# Editing a nanobody against an S1 motif protein

The target is an S1 motif domain-containing protein from the Terrabacteria group.

Target sequence: MKINDQIVCKITGIQSYGVFVTYEDYIGLIHISEVSDQFVSSIEEILCVGDEVETVVLEIDEENKRLKLSYKQAHPINPRIQKMVKIKIGFHSLSKALPHWIEKAKK

Starting nanobody, numbered sequentially along the chain: QVQLQESGGGLVQAGGSLRLSCAASGNIIFIIAEGWYRQAPGKEREFVAGIEDDITRYADSVKGRFTISRDNAKNTVYLQMNSLKPEDTAVYYCAALDGEDERVYWGQGTQVTVSS

Computed backbone of the complex, before any changes:
Amino acid sequence: MKINDQIVCKITGIQSYGVFVTYEDYIGLIHISEVSDQFVSSIEEILCVGDEVETVVLEIDEENKRLKLSYKQAHPINPRIQKMVKIKIGFHSLSKALPHWIEKAKK
Amino acid sequence: QVQLQESGGGLVQAGGSLRLSCAASGNIIFIIAEGWYRQAPGKEREFVAGIEDDITRYADSVKGRFTISRDNAKNTVYLQMNSLKPEDTAVYYCAALDGEDERVYWGQGTQVTVSS
Repeated sequence: MKINDQIVCKITGIQSYGVFVTYEDYIGLIHISEVSDQFVSSIEEILCVGDEVETVVLEIDEENKRLKLSYKQAHPINPRIQKMVKIKIGFHSLSKALPHWIEKAKK
Repeated sequence: QVQLQESGGGLVQAGGSLRLSCAASGNIIFIIAEGWYRQAPGKEREFVAGIEDDITRYADSVKGRFTISRDNAKNTVYLQMNSLKPEDTAVYYCAALDGEDERVYWGQGTQVTVSS
């Protein structure tokens, strides 16, 4: 397995900042920015725990058996539609995750 | 395990500049956010700046003067501090949020002292 390989992963958890998956003995993370270029009000409307999804490998930590993955790179949309979507994209995870992150970091 | 090491602190005159660095090592691939906090003597630790996937956020007291940035190749986060004031005197801590265990990891801190 190498960077840019396309692999099928099983979804194990969904968080506001991304999706956790498994592949063989690896744990993977699809950051919310790698799920879609378009606005996503809820990841659960697109992806569910237990689903198998195609992803592209972005980074590999062989020592710790961890992967960073992209869903959107494995599921490209029409370039014309993609251009229109980029104009209207909002990042929903940032408004929710950053306040939570700030509160945890105060400890 | 995540280890964070701050550097770049020191003594500077009011109106001056410093750049802090925070190098991350260890099991860092699932870090989803980094940031800077500061603690002045006798005060609570307060948020200064944060970065998640190129989106930045700042405390009101430092907006326009401080800039957070990240060098992904070096796994290093920077805090450029301009137009420093005596009120900015504090120990500055780097923080990183690991998305897998949802824990915040802290550096040991670096002292910034701004003289009038």

All structures here are computed models of the binder with its target, and every binding outcome is a prediction from them, not a measurement.

## The face toward the target's Trp101

What does G35K do in CDR1, where the binder's Gly35 only grazes the target's Trp101? Predicted binding is much weaker, so the starting nanobody remains the best design so far. The variant has no reliable placement on the target. Glycine has no side chain, and a long, charged lysine probably finds no room here.

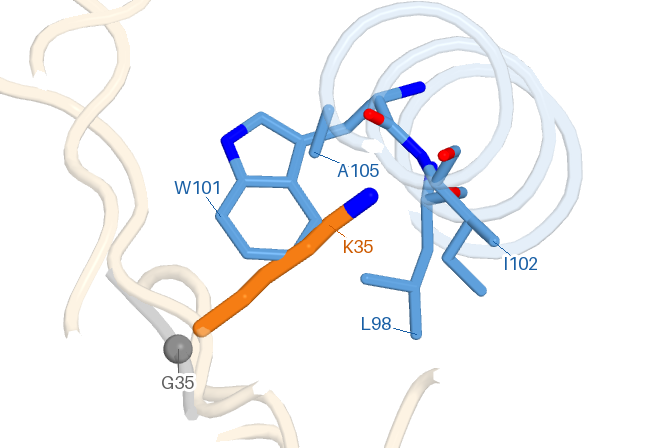
G35K, laid onto the earlier design's pose, near the target's Leu98, Trp101 and Ile102, with the old side chain gray, the new one orange and target residues blue. Here and below, any dashes link polar atoms that lie close in one sampled model; only those that persist from model to model count as bonds in the text.

How does the binder fare with I32F, E52L, L97I and V104A, whose old side chains rest on the target's Tyr17, Leu94, Trp101 and the Lys104–Ala105 pair, respectively? It ranks far lower, and the edits are dropped. No dependable binding arrangement emerges. Reshaping four contacts at once may spoil the fit, but no single edit can be blamed.

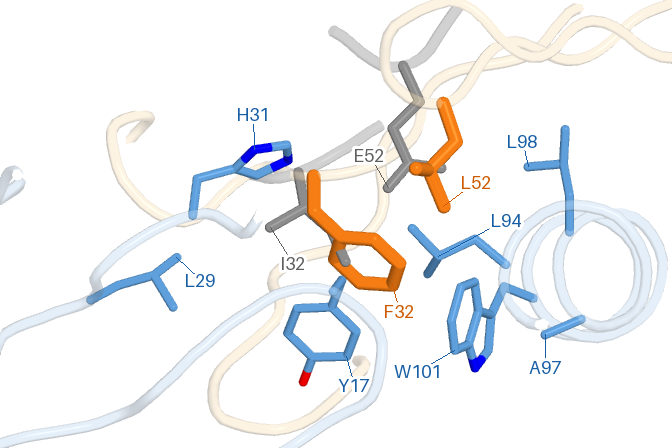
E52L and I32F with the target's Tyr17, Leu94 and Trp101.

What follows from A95G, at a CDR3 alanine that just brushes the target's Trp101? Predicted binding is about the same, and the edit is not kept. The glycine makes no lasting contact, while the binder's Tyr37 gains a hydrogen bond to the backbone of the target's Ile102. The alanine's methyl group seems to contribute little.

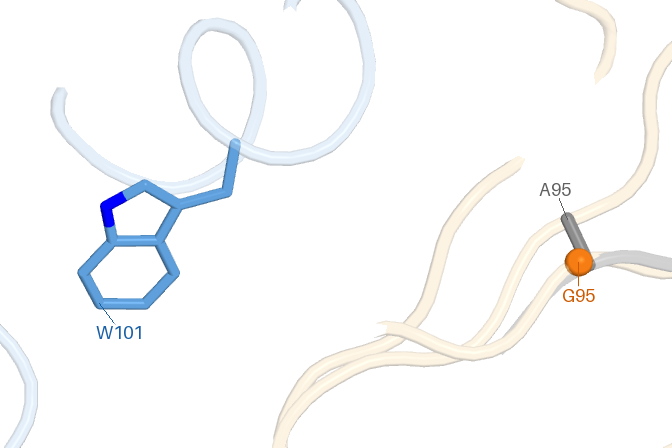
A95G beside the target's Trp101.

## Across the CDR loops

The binder's Glu100 lies against the target's Phe20 and forms a salt bridge with Arg66, its Glu102 pairs with the target's Lys104, and its Ala96 has no regular partner. What happens with E100Q, E102S and A96Y, together with G35E near the target's Trp101? Computed binding goes down sharply, and the set is discarded. The variant's position is uncertain. Lost charge pairs or crowding at binder positions 35 and 96 could be responsible.

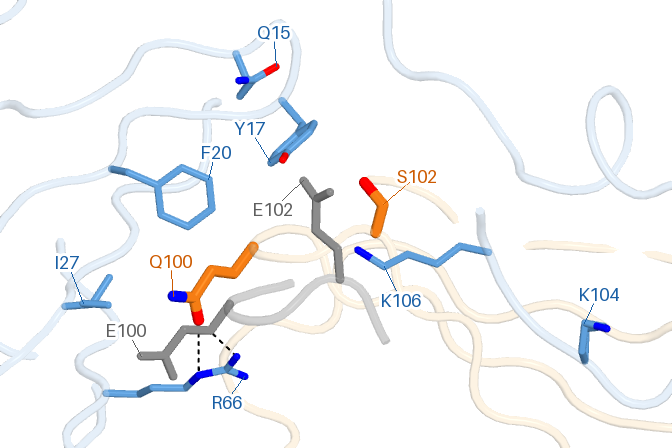
E100Q and E102S with the target's Phe20, Arg66 and Lys104.

What is the effect of I32Q, E52H, E102R and R103D, where the first three old residues meet the target's Tyr17, Leu94 and Lys104, respectively, and the fourth has no stable contact? The predicted effect is strongly negative, and none is retained. The model cannot place this binder with confidence. Arginine may repel the target's Lys104, and glutamine may suit Tyr17 less than isoleucine does, but neither idea is tested alone.

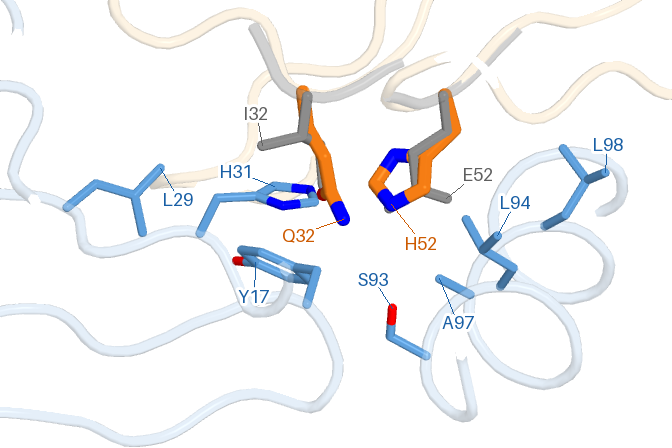
E52H and I32Q, laid onto the earlier design's pose, near the target's Tyr17, His31 and Leu94.

The binder's Phe30 nestles among the target's Phe20, Ile27, Gly28, Leu29 and Arg66, while its Asn27 touches the target's Asn64 and its Ala33 touches Trp101. How do N27Q, F30Y and A33Y fare, with R103K at a position lacking firm contact? The variant is predicted to bind far more weakly and is set aside. It settles into no trustworthy pose. An added hydroxyl may sit poorly in Phe30's largely nonpolar site, though the other edits could matter as much.

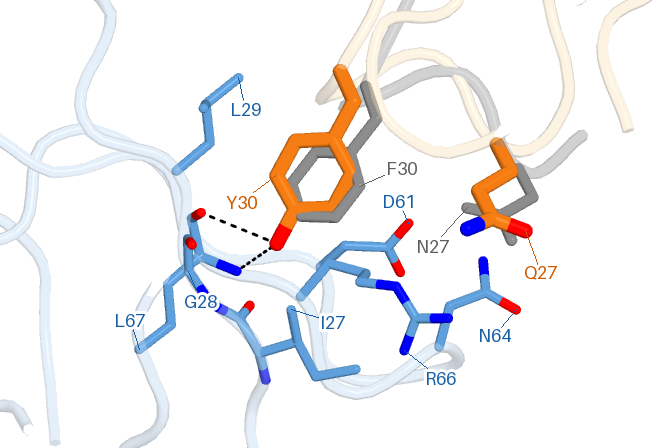
F30Y and N27Q with the target's Ile27, Leu29, Asn64 and Arg66.

What comes of F30V in that same site, combined with G35V near the target's Trp101 and R103W at the unengaged arginine? The design ranks much lower and is not kept. Its placement is unresolved. Valine would fill less of the space that phenylalanine occupies, but adding bulk at binder position 35 is an equally plausible cause.

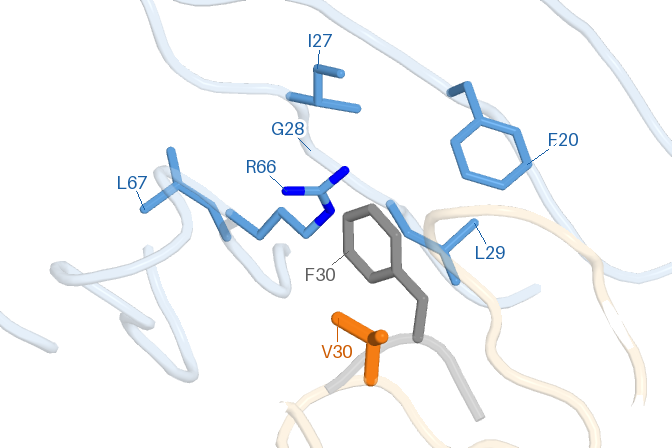
F30V, laid onto the earlier design's pose, among the target's Phe20, Ile27, Leu29 and Arg66.

How does the binder respond to F30L, G35D and E100Q, which alter two residues touching the target's Phe20 and Arg66 and the glycine near Trp101? Predicted binding is far weaker, leaving the starting nanobody in place. No convincing complex forms in the model. Every replacement of the binder's Gly35 has accompanied a large loss, so this trial cannot show whether leucine could stand in for Phe30.

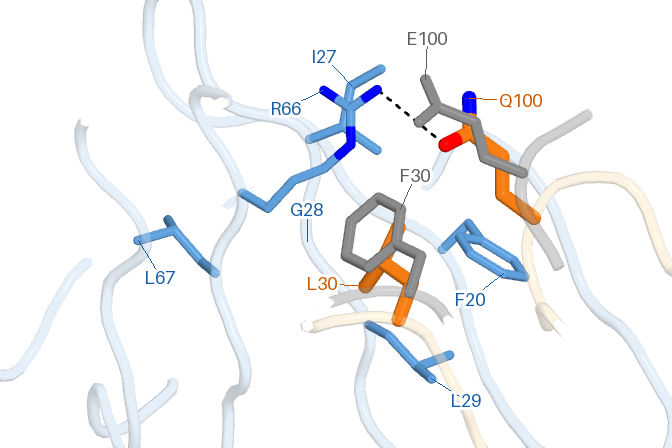
F30L and E100Q with the target's Phe20, Ile27 and Arg66.

## The strands around Arg66 and the Trp101 helix

The binder's Ile29, in CDR1, lies across the target's Glu59, Asp61, Arg66, Leu67 and Lys68. What does I29V do? Computed binding goes down, and isoleucine stays. The variant's pose is uncertain. Valine is one carbon smaller and probably covers less of this patch, where even charged residues offer nonpolar stretches of side chain.

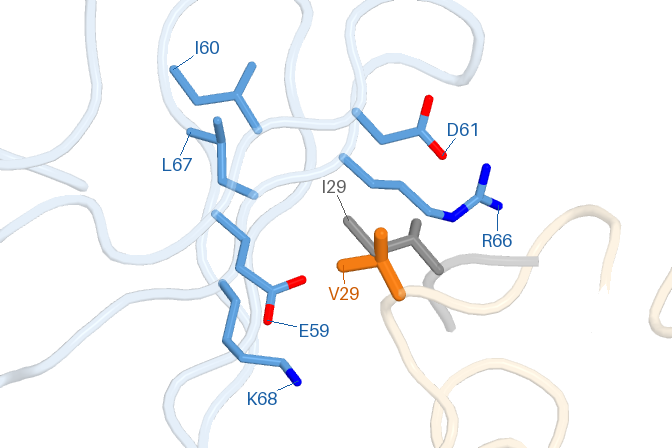
I29V with the target's Glu59, Asp61, Arg66, Leu67 and Lys68.

What does E100Q do by itself, at the CDR3 glutamate that contacts the target's Phe20 and pairs with Arg66? The binder is predicted to bind more tightly and becomes the best design so far. Gln100 keeps the Phe20 contact, adds the target's Ile27 and hydrogen-bonds to Arg66. That arginine also gains a salt bridge from the binder's Asp98 and a hydrogen bond from its Asn27. Meanwhile, the binder's Ile29 loses the target's Glu59, and its Asp53 loses a hydrogen bond to Ser33.

A neutral amide probably suits the nonpolar neighbors better, while Asp98 takes over the charge pairing. The earlier losses involving E100Q therefore likely came from its companion edits.

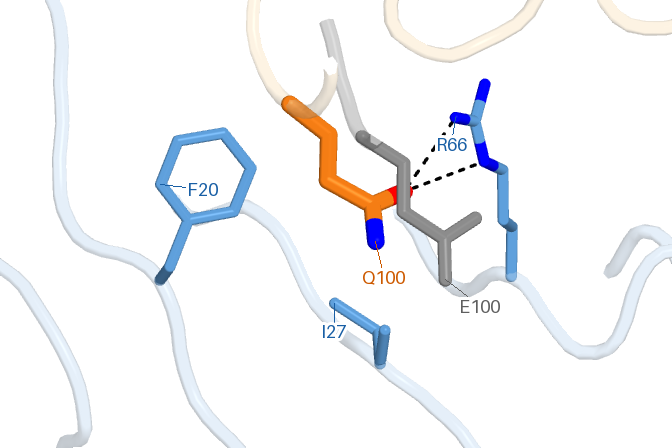
E100Q with the target's Phe20, Ile27 and Arg66.

In the best design so far, the binder's Ala33 rests on the target's Leu94. What changes with A33M? The rank is essentially unchanged, and the edit is left out. Methionine contacts the target's Trp101 instead, apparently trading one nonpolar contact for another without net benefit.

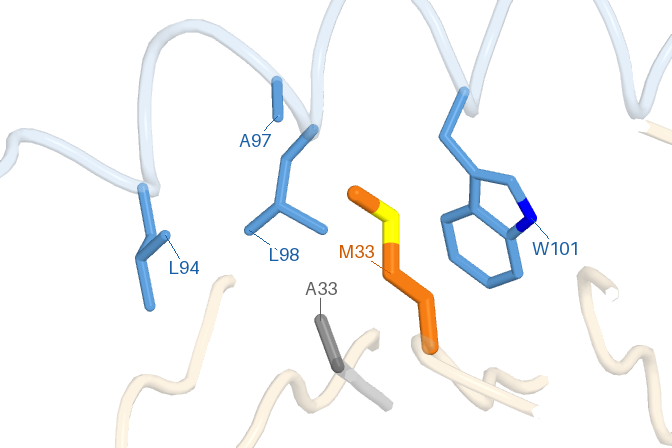
A33M with the target's Leu94, Leu98 and Trp101.

What about L97G, at a CDR3 leucine that now has no consistent target contact? The predicted effect is neutral, and leucine is retained. Glycine lightly brushes the target's Leu98 and Trp101. The binder also shifts, bringing its Ile32, Glu52 and Arg57 against the target's Trp101, Ser95 and Lys96, respectively. The leucine side chain appears dispensable in this design.

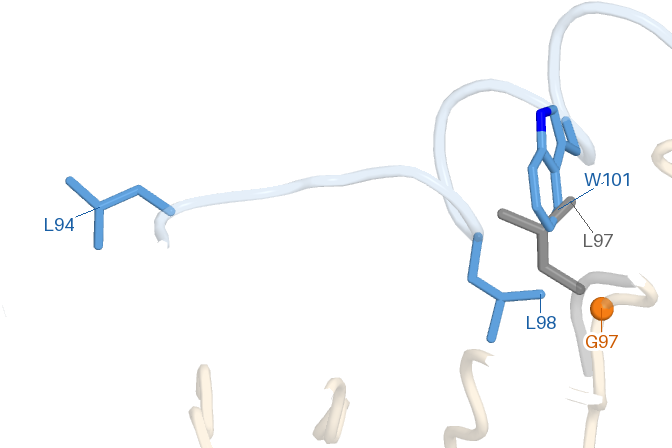
L97G near the target's Leu94, Leu98 and Trp101.

How does Q100R fare, replacing the glutamine that touches the target's Phe20 and Ile27 and hydrogen-bonds to Arg66? Predicted binding is much weaker, so glutamine stays. No reliable pose is found. Glutamate and glutamine both partner Arg66, whereas a larger, positive side chain probably repels it and crowds the site.

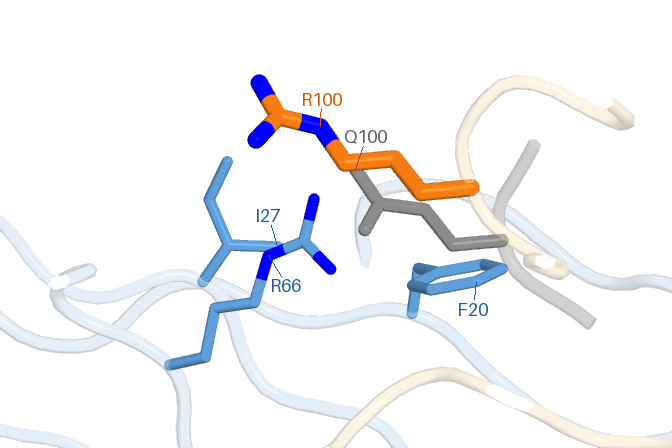
Q100R with the target's Phe20, Ile27 and Arg66.

What does I29L do, with the binder's Ile29 now touching the target's Asp61, Arg66, Leu67 and Lys68? Computed binding goes up, making this the best design so far. Leucine keeps the last three contacts and reaches Glu59 in place of Asp61. It matches isoleucine in size but branches farther from the backbone, which may fit this patch better than either isoleucine or the shorter valine.

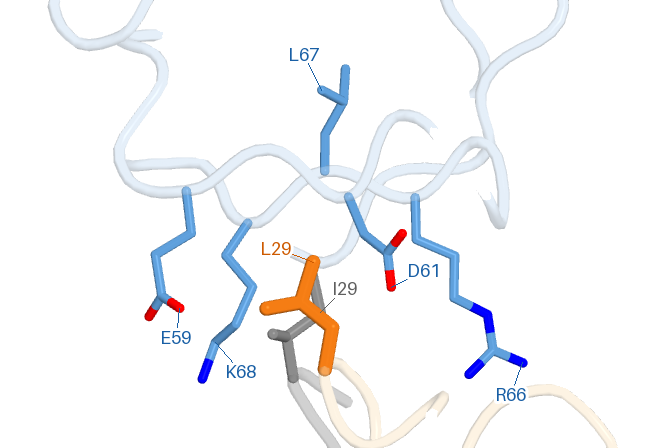
I29L with the target's Glu59, Asp61, Arg66, Leu67 and Lys68.

## CDR2 and the region around the target's Tyr17

In CDR2, Asp53 touches the target's His31, Asp54 has no persistent partner and Arg57 lies against the target's Ser95. What is the result of D53Y, D54R and R57N? The variant ranks higher, and all three edits are carried forward. The binder's Tyr53 contacts the target's His31 and Ser33, while its Arg54 and Asn57 make no lasting contacts. The ring's broader surface may help, but the loop's charge changes too, and the credit cannot be divided.

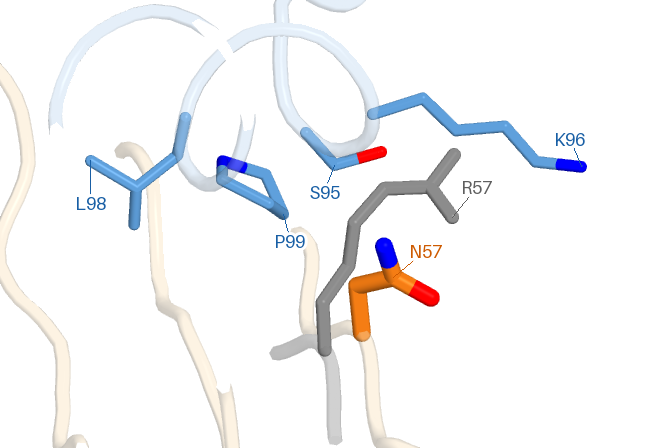
R57N near the target's Ser95, Lys96 and Leu98.

The binder's Gly99, in CDR3, hydrogen-bonds through its backbone to the target's Tyr17. What follows from G99F? The predicted effect is strongly negative, and glycine is kept. Phenylalanine presses against the target's Tyr17 and Leu29, but the hydrogen bond disappears and the binder shifts. Its Ile32 moves from the target's Tyr17 to His31, its Tyr53 hydrogen-bonds to Glu34, and its Asn57 meets Phe91. Despite these new contacts, the ring probably disrupts a close approach that glycine allows.

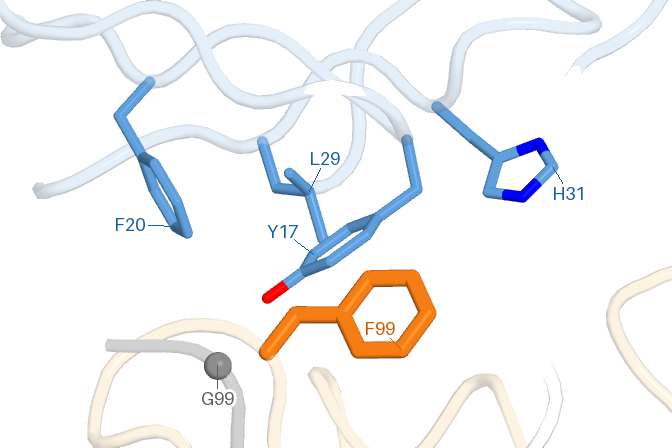
G99F with the target's Tyr17, Phe20, Leu29 and His31.

At this stage the binder's Glu52 skims the target's Tyr17 and Ser93, its Ile55 rests on the target's Phe91, and its Ala33 and Asp101 have no regular partners. What do A33K, E52D, I55G and D101T do together? Predicted binding is stronger, and all four are kept. The binder's Lys33 grazes the target's Trp101 and its Thr101 grazes Arg66, while Asp52 and Gly55 make no firm contacts.

The binder shifts, so that its Tyr53 leaves the target's His31 and Ser33, settles against Ser16 and Tyr17, and hydrogen-bonds to Ser16. The edited residues' own contacts do not explain the gain, which may come from this repositioning.

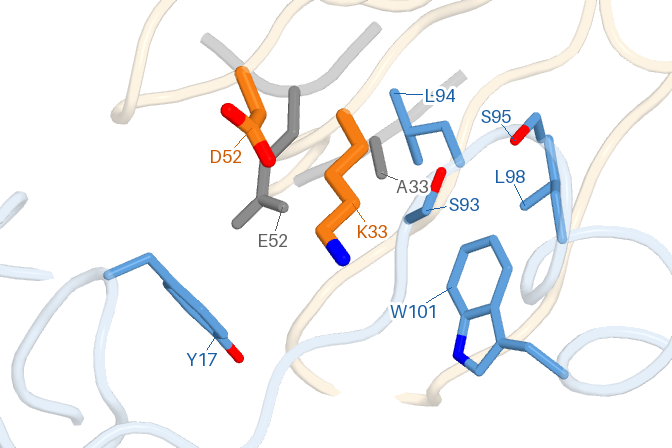
E52D and A33K near the target's Tyr17, Ser93, Leu94 and Trp101.

## The interface as a whole

The best design overall carries I29L, A33K, E52D, D53Y, D54R, I55G, R57N, E100Q and D101T. It ranks far higher than the starting nanobody, and its interface is modeled with confidence.

Final sequence: QVQLQESGGGLVQAGGSLRLSCAASGNILFIIKEGWYRQAPGKEREFVAGIDYRGTNYADSVKGRFTISRDNAKNTVYLQMNSLKPEDTAVYYCAALDGQTERVYWGQGTQVTVSS

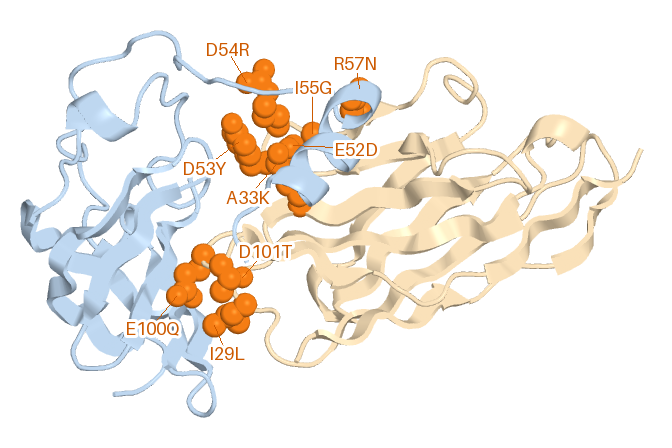
The whole final complex, with the target pale blue, the binder pale orange and side chains that differ from the start as orange spheres.

The predictions favor nonpolar CDR1 side chains against the target's strands. Leucine is preferred at binder position 29, spanning the target's Glu59, Asp61 and Arg66 to Lys68. The binder's Phe30 occupies the neighboring site by the target's Phe20, Ile27 and Leu29, and is prudent to keep, although it was never edited alone.

Around the target's Arg66, they favor a neutral glutamine at binder position 100, with Asn27 adding a hydrogen bond and Asp98 supplying the negative charge. The target's Tyr17 is met by the binder's Ile32, Tyr53 and the backbone of Gly99, and that tyrosine at position 53 also hydrogen-bonds to the target's Ser16. The binder's Leu97 and Val104 cover the target's Trp101, though single edits near this helix at positions 33, 95 and 97 made little predicted difference.

The predictions argue against shortening binder position 29 to valine, putting a positive charge at 100, or placing a bulky ring at 99. They also favor leaving Gly35 alone, where lysine by itself causes a large predicted loss.